Reading an interface: a nanobody against a fungal DUF7907 domain

How does a binder hold a surface that is greasy in one place and charged in the next? The target is the DUF7907 domain-containing protein from Talaromyces. The site on it joins strands bearing valine, isoleucine and leucine to loops bearing aspartate, glutamate and glycine. A binder must fill the greasy part without leaving the polar groups unanswered. All structures and all effects on binding described here are computed by a structure prediction model, not measured.

Target sequence: MRFSTISLLSLAAAAPVLGQNNGTYLKTHAGKYLGYTMVSRGIMIGLAVDGQSKASKASINSKGNLEIEIEGGESKAGMSLSDISGGPGNLSEVLIGYETPTKGFTFDQNGGLTLDEERFHGFFACREGGEEGQMYWATEETKTPDGCEKLSFAKVA

Starting nanobody, numbered straight along its chain: QVQLVESGGGLVQAGGSLRLSCAASGRTSSIVVMGWFRQAPGKEREFVAAIVLSSGSTYYADSVKGRFTISRDNAKNTVYLQMNSLKPEDTAVYYCAAKDKNDKGISFFLDPSYWGQGTQVTVSS

Co-folded model of the target and the binder:
Amino acid sequence: MRFSTISLLSLAAAAPVLGQNNGTYLKTHAGKYLGYTMVSRGIMIGLAVDGQSKASKASINSKGNLEIEIEGGESKAGMSLSDISGGPGNLSEVLIGYETPTKGFTFDQNGGLTLDEERFHGFFACREGGEEGQMYWATEETKTPDGCEKLSFAKVA
Amino acid sequence: QVQLVESGGGLVQAGGSLRLSCAASGRTSSIVVMGWFRQAPGKEREFVAAIVLSSGSTYYADSVKGRFTISRDNAKNTVYLQMNSLKPEDTAVYYCAAKDKNDKGISFFLDPSYWGQGTQVTVSS
């Protein structure tokens, strides 16, 4: 702790709010974390990664967007549920950093990630051909496809 | 089982426009996404634009937003790329690509199911 001048403490008190962005890791009961990989400038895809060292911190902003820290925490990008069918069954791709983030994300009283969207029927991770589980979402009630697992993310305490 | 044929490439001056077409043939009923990638000499192939055939939703790389427009004609199994305000940096071979709903596990952005042969676009300064 510095014992700098009172004027610096006043400014520092306003400034330290910057570091409390409330970003945290999101983890499933099975030990998977929320992460991402870049596929094009301004387009990332969501991943369920093995271990916190590969994971990204996330937070929910005042608009209900789930924001993911990217580039080592230098910036943030919002999650969007695309209608790009690219997964097993009827699963669609989860994008990060594309211009229209999905609204309606909240953390419930147990820290669980929820989405207030009628078409939303869960997140899934699928490992066919990939090292990390690629993240998808379901637009309708569906059985978990072969090679996939349903993701129930919660804040890490 | 699906063939993609691009057309409309050529030489154009900077600031000009060009329209590419991609016609799909074969078992096209299983195609759910079509789009464009490009590859400049000595560079990796990169995503340009995509359209979801059922909904018409469109996706663009940052480098082309506001200048390129992807569209579809489902009756002709064809997608188009309208390229406006062209820059020398847009010079590349442009490849049509498609995603088959039966091709599982890999993102359209990383590994589409089918590729066309490519069409050259050259933008002179």
């Amino acid at each position: 702790m510095r014992f700098s001048t009172i004027s610096l403490l006043s400014l520092a008190a306003a400034a330290p709010v910057l570091g409390q962005n409330n970003g945290t890791y999101l983890k499933t009961h099975a030990g998977k974390y929320l992460g991402y990989t870049m596929v094009s400038r301004g387009i990332m895809i969501g991943l369920a990664v093995d271990g916190q060292s590969k994971a990204s911190k996330a937070s929910i902003n005042s608009k209900g967007n789930l924001e993911i820290e990217i580039e080592g925490g230098e910036s943030k990008a919002g999650m969007s549920l695309s209608d790009i069918s690219g997964g097993p069954g009827n699963l669609s791709e989860v994008l990060i950093g594309y211009e229209t983030p999905t609204k309606g994300f909240t953390f419930d009283q147990n820290g669980g990630l929820t989405l207030d969207e009628e078409r939303f029927h869960g997140f899934f991770a699928c490992r066919e051909g990939g090292e990390e589980g690629q993240m998808y979402w379901a637009t309708e009630e569906t059985k978990t496809p072969d090679g996939c697992e349903k993701l129930s993310f919660a804040k890490v305490a | 089982q699906v063939q993609l044929v691009e057309s409309g490439g050529g030489l154009v001056q900077a600031g000009g426009s060009l329209r590419l077409s991609c016609a799909a043939s074969g078992r096209t009923s299983s195609i759910v996404v079509m789009g464009w990638f490009r590859q400049a000499p000595g560079k990796e192939r990169e995503f340009v634009a995509a359209i979801v055939l059922s909904s018409g939703s469109t996706y663009y790389a940052d480098s082309v937003k506001g200048r390129f427009t992807i569209s579809r004609d489902n009756a002709k199994n064809t997608v188009y790329l309208q390229m406006n305000s062209l820059k020398p940096e847009d010079t590349a071979v442009y490849y049509c690509a498609a995603k088959d709903k039966n091709d599982k596990g890999i993102s359209f952005f990383l590994d589409p199911s089918y590729w066309g042969q490519g069409t050259q676009v050259t933008v002179s300064s």

The starting design reaches the site with its second and third binding loops (CDR2 and CDR3), helped by CDR1 and the framework. It is the first working design, and each mutant is compared with the working design of the moment.

1. Binder Tyr59, in CDR2, lies against target Ser82, Ile84, Leu95 and Tyr98, and its side chain hydrogen-bonds to both the side chain and the backbone of target Asp83. What follows from changing tyrosine 59 to methionine?
Prediction: the mutant ranks worse, so the working design stays. Met59 still packs on Ile84, Leu95 and Tyr98 and adds Ile43, but both hydrogen bonds to Asp83 vanish, as do those from binder Ser55 and Ser57. The likely reason is that methionine has no hydroxyl to offer the aspartate.

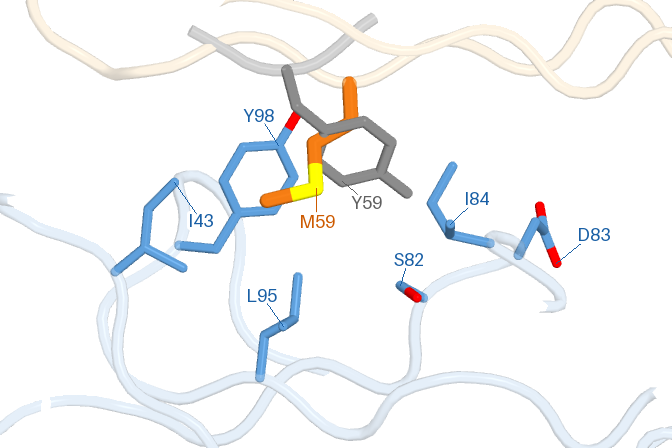
Tyrosine 59 to methionine, old side chain gray and new one orange, with target Ile43, Ser82, Asp83, Ile84, Leu95 and Tyr98 in blue. Here and below, any dashes link polar atoms that lie close in one sampled model; only those that persist from model to model count as bonds in the text.

2. Binder Ser55 and Ser57, also in CDR2, each hydrogen-bond to target Asp83. Suppose serine 55 goes to arginine and serine 57 to aspartate together. Does added charge help?
Prediction: the pair is expected to reduce affinity, and it is not kept. Arg55 forms a salt bridge with Asp83 but sits near target Arg119, while Asp57 brings a negative charge up to Asp83. Tyr59 also loses its bond to the Asp83 side chain. Repulsion between like charges probably outweighs the salt bridge, though the two changes cannot be separated.

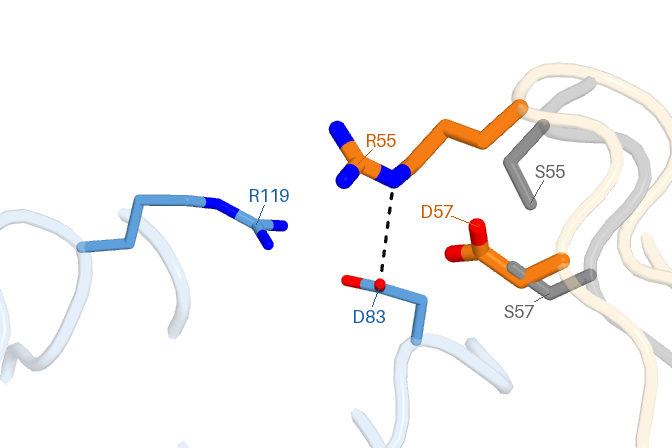
Serine 55 to arginine and serine 57 to aspartate, near target Asp83 and Arg119.

3. Now take tyrosine 59 to valine along with leucine 110 to tyrosine. Leu110, in CDR3, packs on target Val39 and Ile45. Can the site absorb both?
Prediction: this mutant ranks far worse, and the working design is unchanged. The model finds no placement it trusts, so there are no new contacts to read. Valine lacks tyrosine's ring and hydroxyl, which may contribute, but the share of each change is unknown.

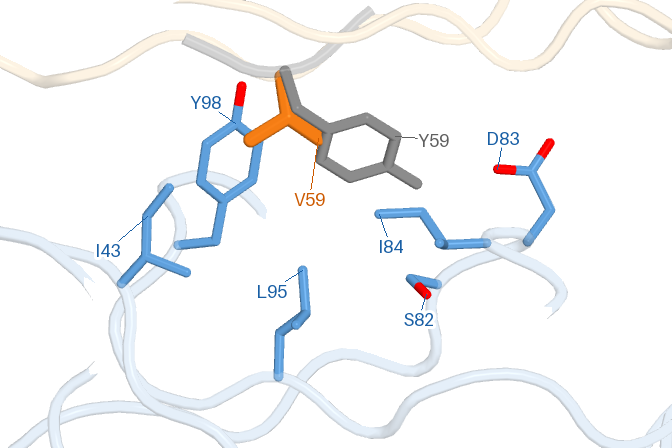
Tyrosine 59 to valine, laid onto the earlier design's pose, with target Ile43, Ser82, Asp83, Ile84, Leu95 and Tyr98.

4. Would a larger greasy side chain serve better at this position? Consider tyrosine 59 to leucine, alone.
Prediction: it ranks worse and is set aside. Leu59 keeps its packing on target Ile84, Leu95 and Tyr98 but loses Ser82 and both hydrogen bonds to Asp83. Binder Ser55 loses its bond to Asp83 too. As with methionine, a purely nonpolar side chain seems unable to satisfy the aspartate.

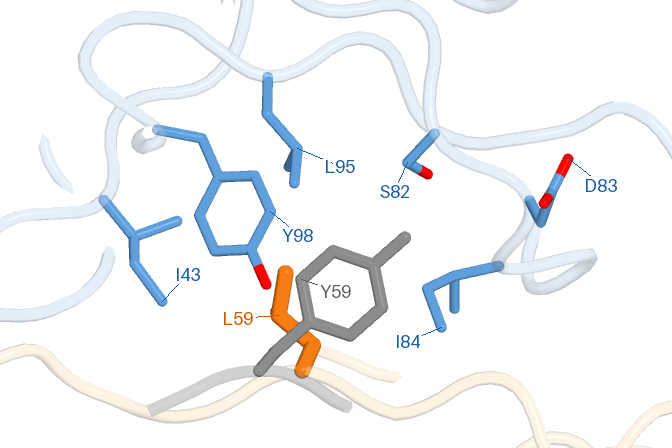
Tyrosine 59 to leucine, with target Ile43, Ser82, Asp83, Ile84, Leu95 and Tyr98.

5. Back to Ser57 and its hydrogen bond to target Asp83. What if serine 57 becomes asparagine, which is larger but still uncharged?
Prediction: the mutant ranks better and becomes the working design. Asn57 keeps the hydrogen bond and also packs against Asp83, while binder Lys65 gains contact with target Glu99. A plausible reading is that the longer polar side chain covers more of the aspartate without repelling it.

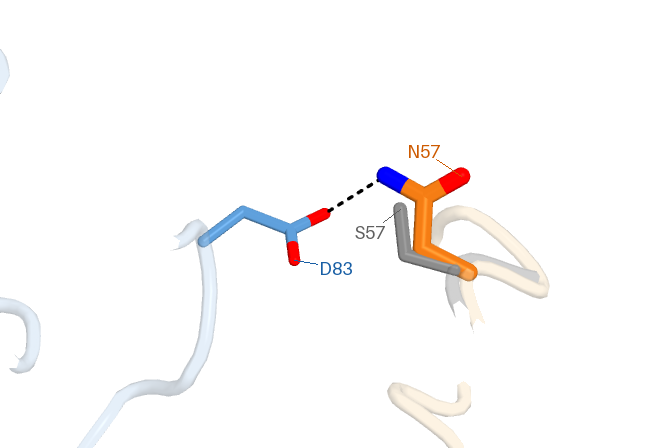
Serine 57 to asparagine, beside target Asp83.

6. Binder Val33, in CDR1, packs on target Ile84, and Leu110 rests on target Val39. What happens when valine 33 goes to tyrosine and leucine 110 to valine?
Prediction: affinity is expected to fall sharply, and the working design stays. No reliable pose emerges, so the contacts cannot say why. Tyrosine is much bulkier than valine and may not fit beside Ile84, but the change at 110 could matter as well.

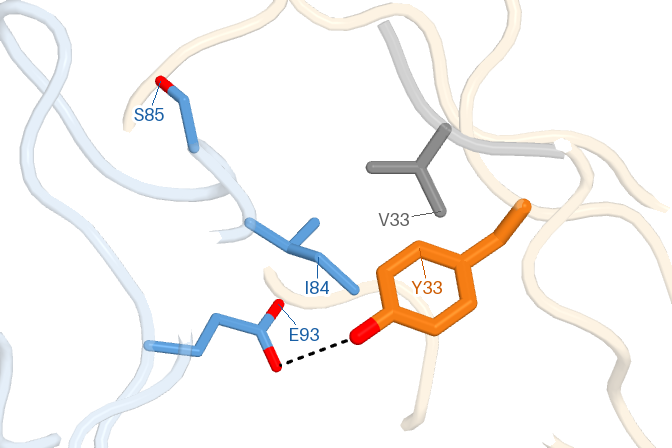
Valine 33 to tyrosine, with target Ile84, Ser85 and Glu93.

7. Leu110 sits against a greasy strand residue, target Val39. Does it need to be greasy itself? Try leucine 110 to threonine.
Prediction: this change is expected to enhance affinity, and it is carried forward. Thr110 still packs on Val39, and the only recorded difference is a loss, that of Lys65 against Glu99. The contacts therefore do not explain the gain.

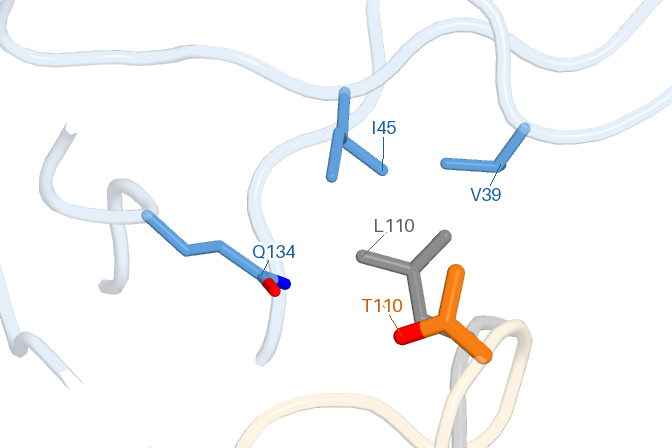
Leucine 110 to threonine, with target Val39, Ile45 and Gln134.

8. Binder Ser107, in CDR3, hydrogen-bonds to target Glu93. What does serine 107 to glutamate do there?
Prediction: it ranks far worse and is dropped. The model loses confidence in the pose altogether. The probable cause is repulsion, since the change sets one negative charge in front of another.

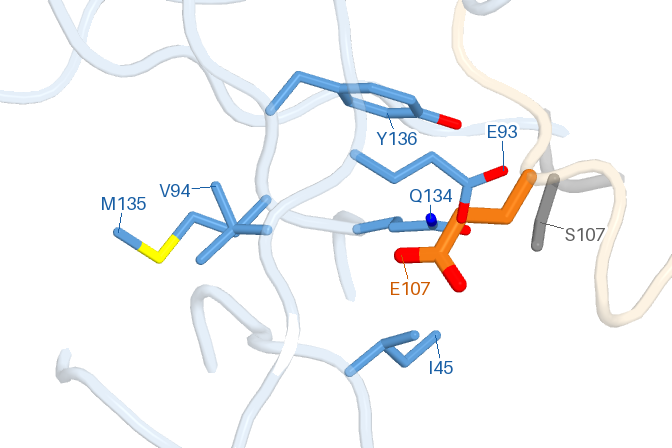
Serine 107 to glutamate, laid onto the earlier design's pose, with target Ile45, Glu93, Val94, Gln134, Met135 and Tyr136.

9. Next door, binder Ile106 packs on target Arg127, Glu128, Gln134 and Tyr136, and its backbone hydrogen-bonds to Tyr136. What if isoleucine 106 turns to arginine while serine 107 turns to glycine?
Prediction: the double mutant ranks better and is the new working design. Arg106 touches Gly86, Glu128, Gln134 and Tyr136 only lightly. Gly107 gives up the bond to Glu93, and its backbone now bonds to Tyr136. Arginine's positive charge may suit the neighborhood of Glu128, though no salt bridge is seen, and neither change can claim the gain alone.

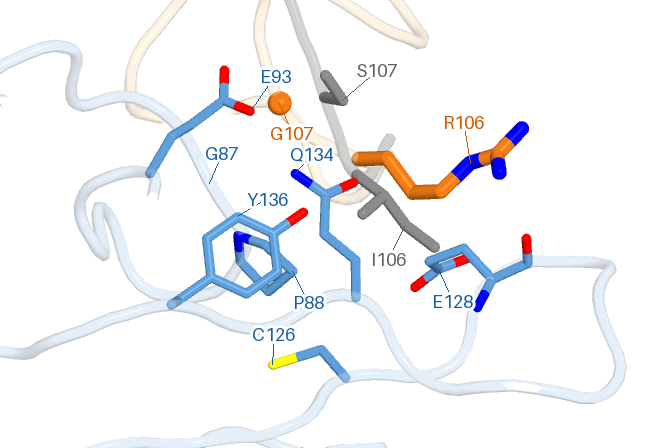
Isoleucine 106 to arginine and serine 107 to glycine, with target Gly87, Pro88, Glu93, Cys126, Glu128, Gln134 and Tyr136.

10. Binder Phe109, in CDR3, packs on target Ile43, Ile84, Glu93 and Leu95, while Lys101 packs on target Asn90. Can phenylalanine 109 become isoleucine, with lysine 101 becoming histidine?
Prediction: the pair ranks worse and is not adopted. His101 still meets Asn90. Ile109 gains Val39 and a backbone hydrogen bond to Glu93 but loses Leu95. Isoleucine may fill the greasy patch less well than an aromatic ring, yet the contacts alone would not foretell the drop.

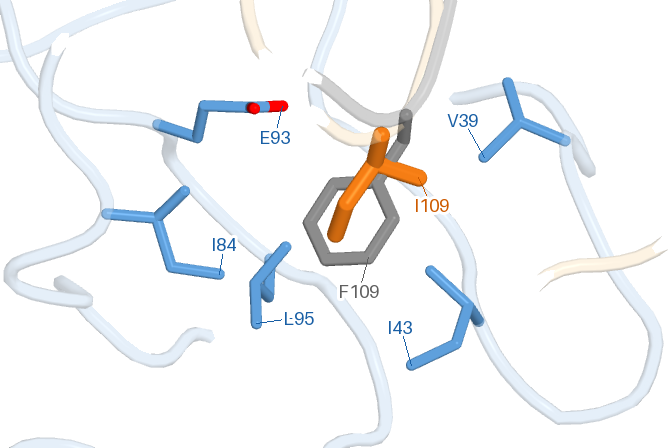
Phenylalanine 109 to isoleucine, with target Val39, Ile43, Ile84, Glu93 and Leu95.

11. How much of Tyr59's value lies in its hydroxyl? Tyrosine 59 to phenylalanine removes that group and keeps the ring.
Prediction: affinity is expected to drop, so the tyrosine stays. Phe59 packs on the same four target residues, Ser82, Ile84, Leu95 and Tyr98, but both hydrogen bonds to Asp83 are gone. Here the lost hydroxyl is the natural explanation.

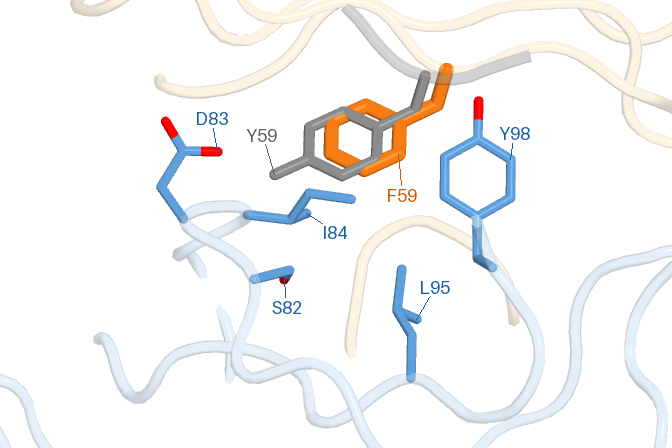
Tyrosine 59 to phenylalanine, with target Ser82, Asp83, Ile84, Leu95 and Tyr98.

12. Thr110 makes only light contact with target Val39, Ile45 and Gln134. Would threonine 110 to leucine, combined with lysine 101 to histidine, be felt?
Prediction: the mutant ranks about level, and the working design is retained. Leu110 packs on target Thr37 and Ile45, and His101 keeps Asn90. The backbone of Gly107 gains a hydrogen bond to Gln134. These extra contacts bring no predicted benefit, and the reason is not evident.

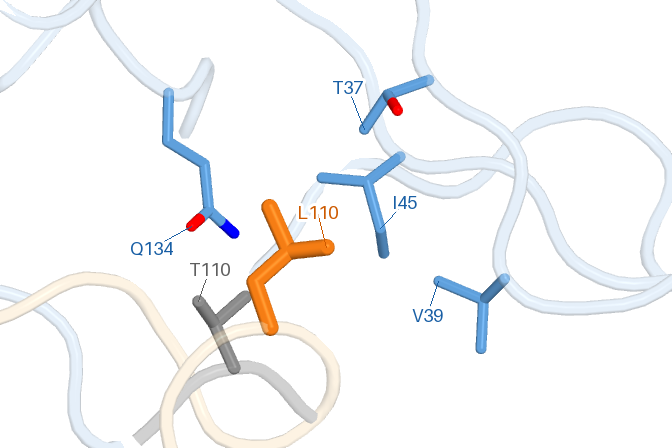
Threonine 110 to leucine, with target Thr37, Val39, Ile45 and Gln134.

13. Binder Phe108, in CDR3, has one recorded contact, a hydrogen bond from its backbone to target Glu93. Does its side chain matter, then? Change phenylalanine 108 to serine.
Prediction: it ranks far worse and goes no further. No dependable pose remains. The backbone bond does not account for this, so the large aromatic side chain may matter in some way that the contacts miss.

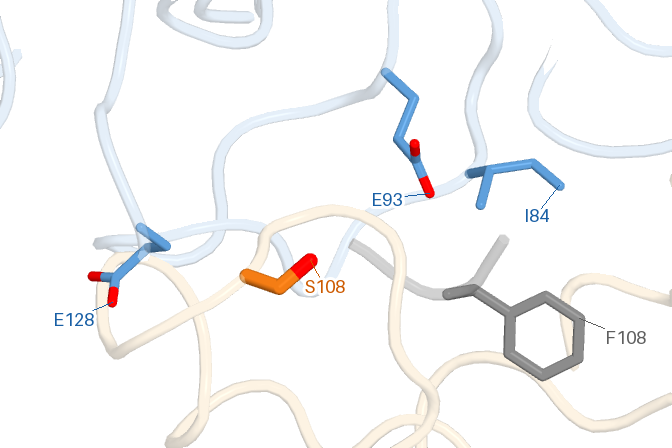
Phenylalanine 108 to serine, laid onto the earlier design's pose, with target Ile84, Glu93 and Glu128.

14. Binder Lys99 packs on target Gly86, near the light touch of Arg106. What if lysine 99 goes to leucine and arginine 106 to histidine?
Prediction: a large loss of affinity is expected, and the working design holds. Leu99 still packs on Gly86, but His106 no longer reaches Glu128 or Gln134, and Lys101 leaves Asn90. Losing positive charge near an acidic residue may be to blame, though the two changes remain entangled.

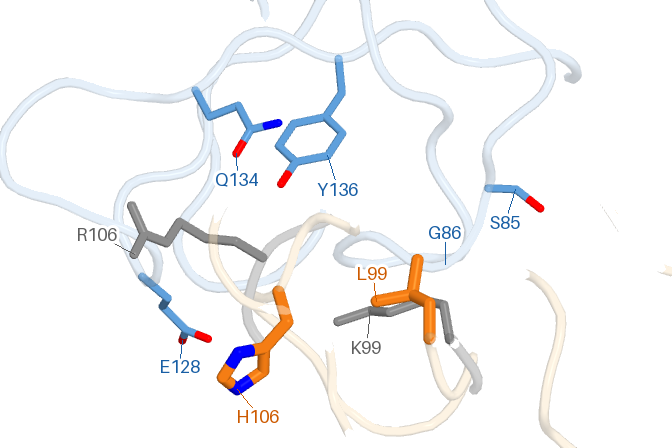
Lysine 99 to leucine and arginine 106 to histidine, with target Ser85, Gly86, Glu128, Gln134 and Tyr136.

15. Could aromatics do better here, with arginine 106 to phenylalanine and phenylalanine 109 to tyrosine?
Prediction: this mutant ranks far worse and is rejected. The binder shifts on the target, Phe106 finds no lasting contact, and Tyr109 keeps only a faint touch on Val39 in place of Ile43, Ile84, Glu93 and Leu95. Tyrosine's added hydroxyl may sit poorly in a greasy patch, but the change at 106 could equally drive the shift.

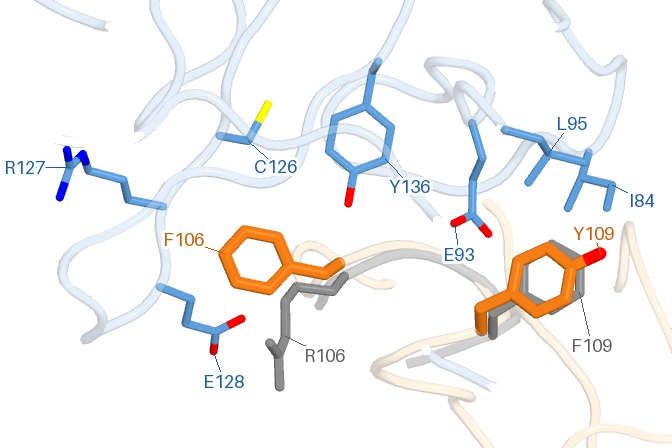
Arginine 106 to phenylalanine and phenylalanine 109 to tyrosine, with target Ile84, Leu95, Glu93, Cys126, Arg127, Glu128 and Tyr136.

16. Gly107 has no side chain, and its backbone hydrogen-bonds to target Tyr136. Is there room for more? Test glycine 107 to methionine.
Prediction: it ranks far worse, and glycine stays. Met107 packs on target Ile45, Glu93 and Tyr136, but the backbone bond to Tyr136 is lost, Phe109 leaves Glu93 and Lys101 leaves Asn90. Methionine's bulk probably disturbs a tight spot.

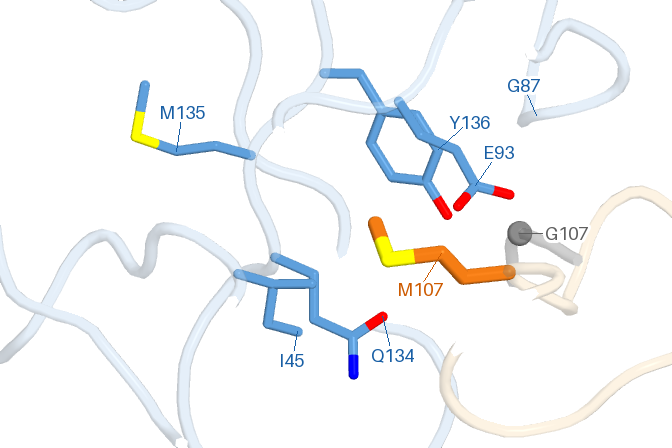
Glycine 107 to methionine, with target Ile45, Gly87, Glu93, Gln134, Met135 and Tyr136.

17. Binder Asn102, in CDR3, has no steady contact with the target. Can asparagine 102 to tyrosine create one?
Prediction: the ranking is essentially unchanged, and the change is not taken up. Tyr102 finds no steady contact either, which fits the flat result.

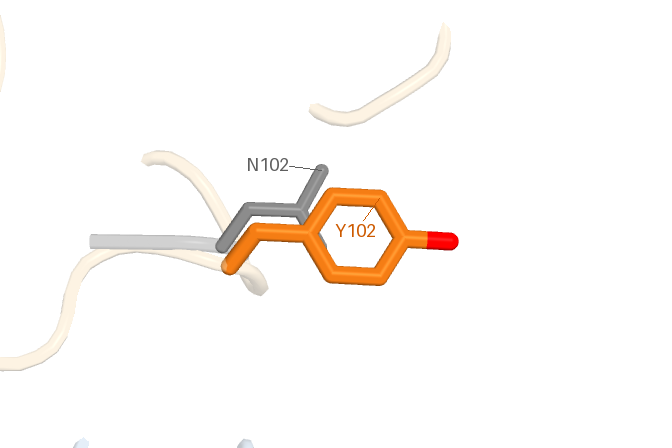
Asparagine 102 to tyrosine, with no target residue close enough to be drawn.

The best design overall is therefore the working design set by the arginine 106 and glycine 107 pair. It differs from the start by Asn57, Arg106, Gly107 and Thr110, and it is predicted to rank far better.

Final design: QVQLVESGGGLVQAGGSLRLSCAASGRTSSIVVMGWFRQAPGKEREFVAAIVLSSGNTYYADSVKGRFTISRDNAKNTVYLQMNSLKPEDTAVYYCAAKDKNDKGRGFFTDPSYWGQGTQVTVSS

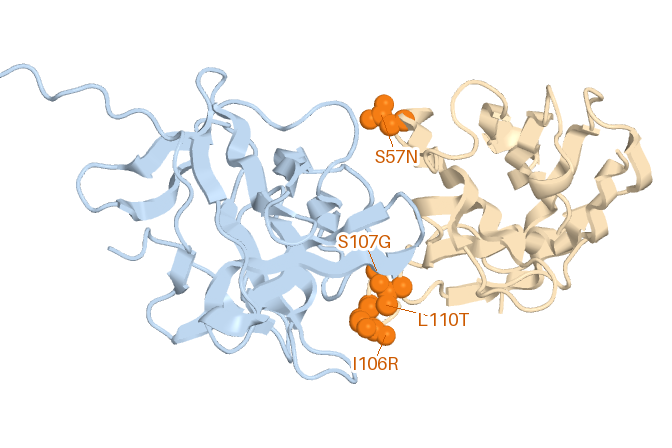
The whole final complex, target pale blue and binder pale orange, with the side chains that differ from the start as orange spheres.

What does this target want from a binder? The predictions favor tyrosine at 59, whose ring packs on Ile84, Leu95 and Tyr98 while its hydroxyl answers Asp83; every replacement tried there ranks worse, valine only in company. Around Asp83 they favor uncharged polar side chains, with serine at 55 and asparagine at 57. For the greasy patch of Ile43, Ile84 and Leu95, they favor phenylalanine at 109, though both alternatives came with a second change. Phenylalanine at 108 also looks important, for reasons the contacts leave open.

Near Glu93 and Tyr136, position 107 favors glycine, and both glutamate and methionine are costly there. Arginine at 106 looks favorable, but it was never tested apart from other changes. Threonine serves well at 110, where leucine may be tolerated. What to avoid, then, is negative charge facing Asp83 or Glu93, bulk at 107, and a purely greasy side chain at 59.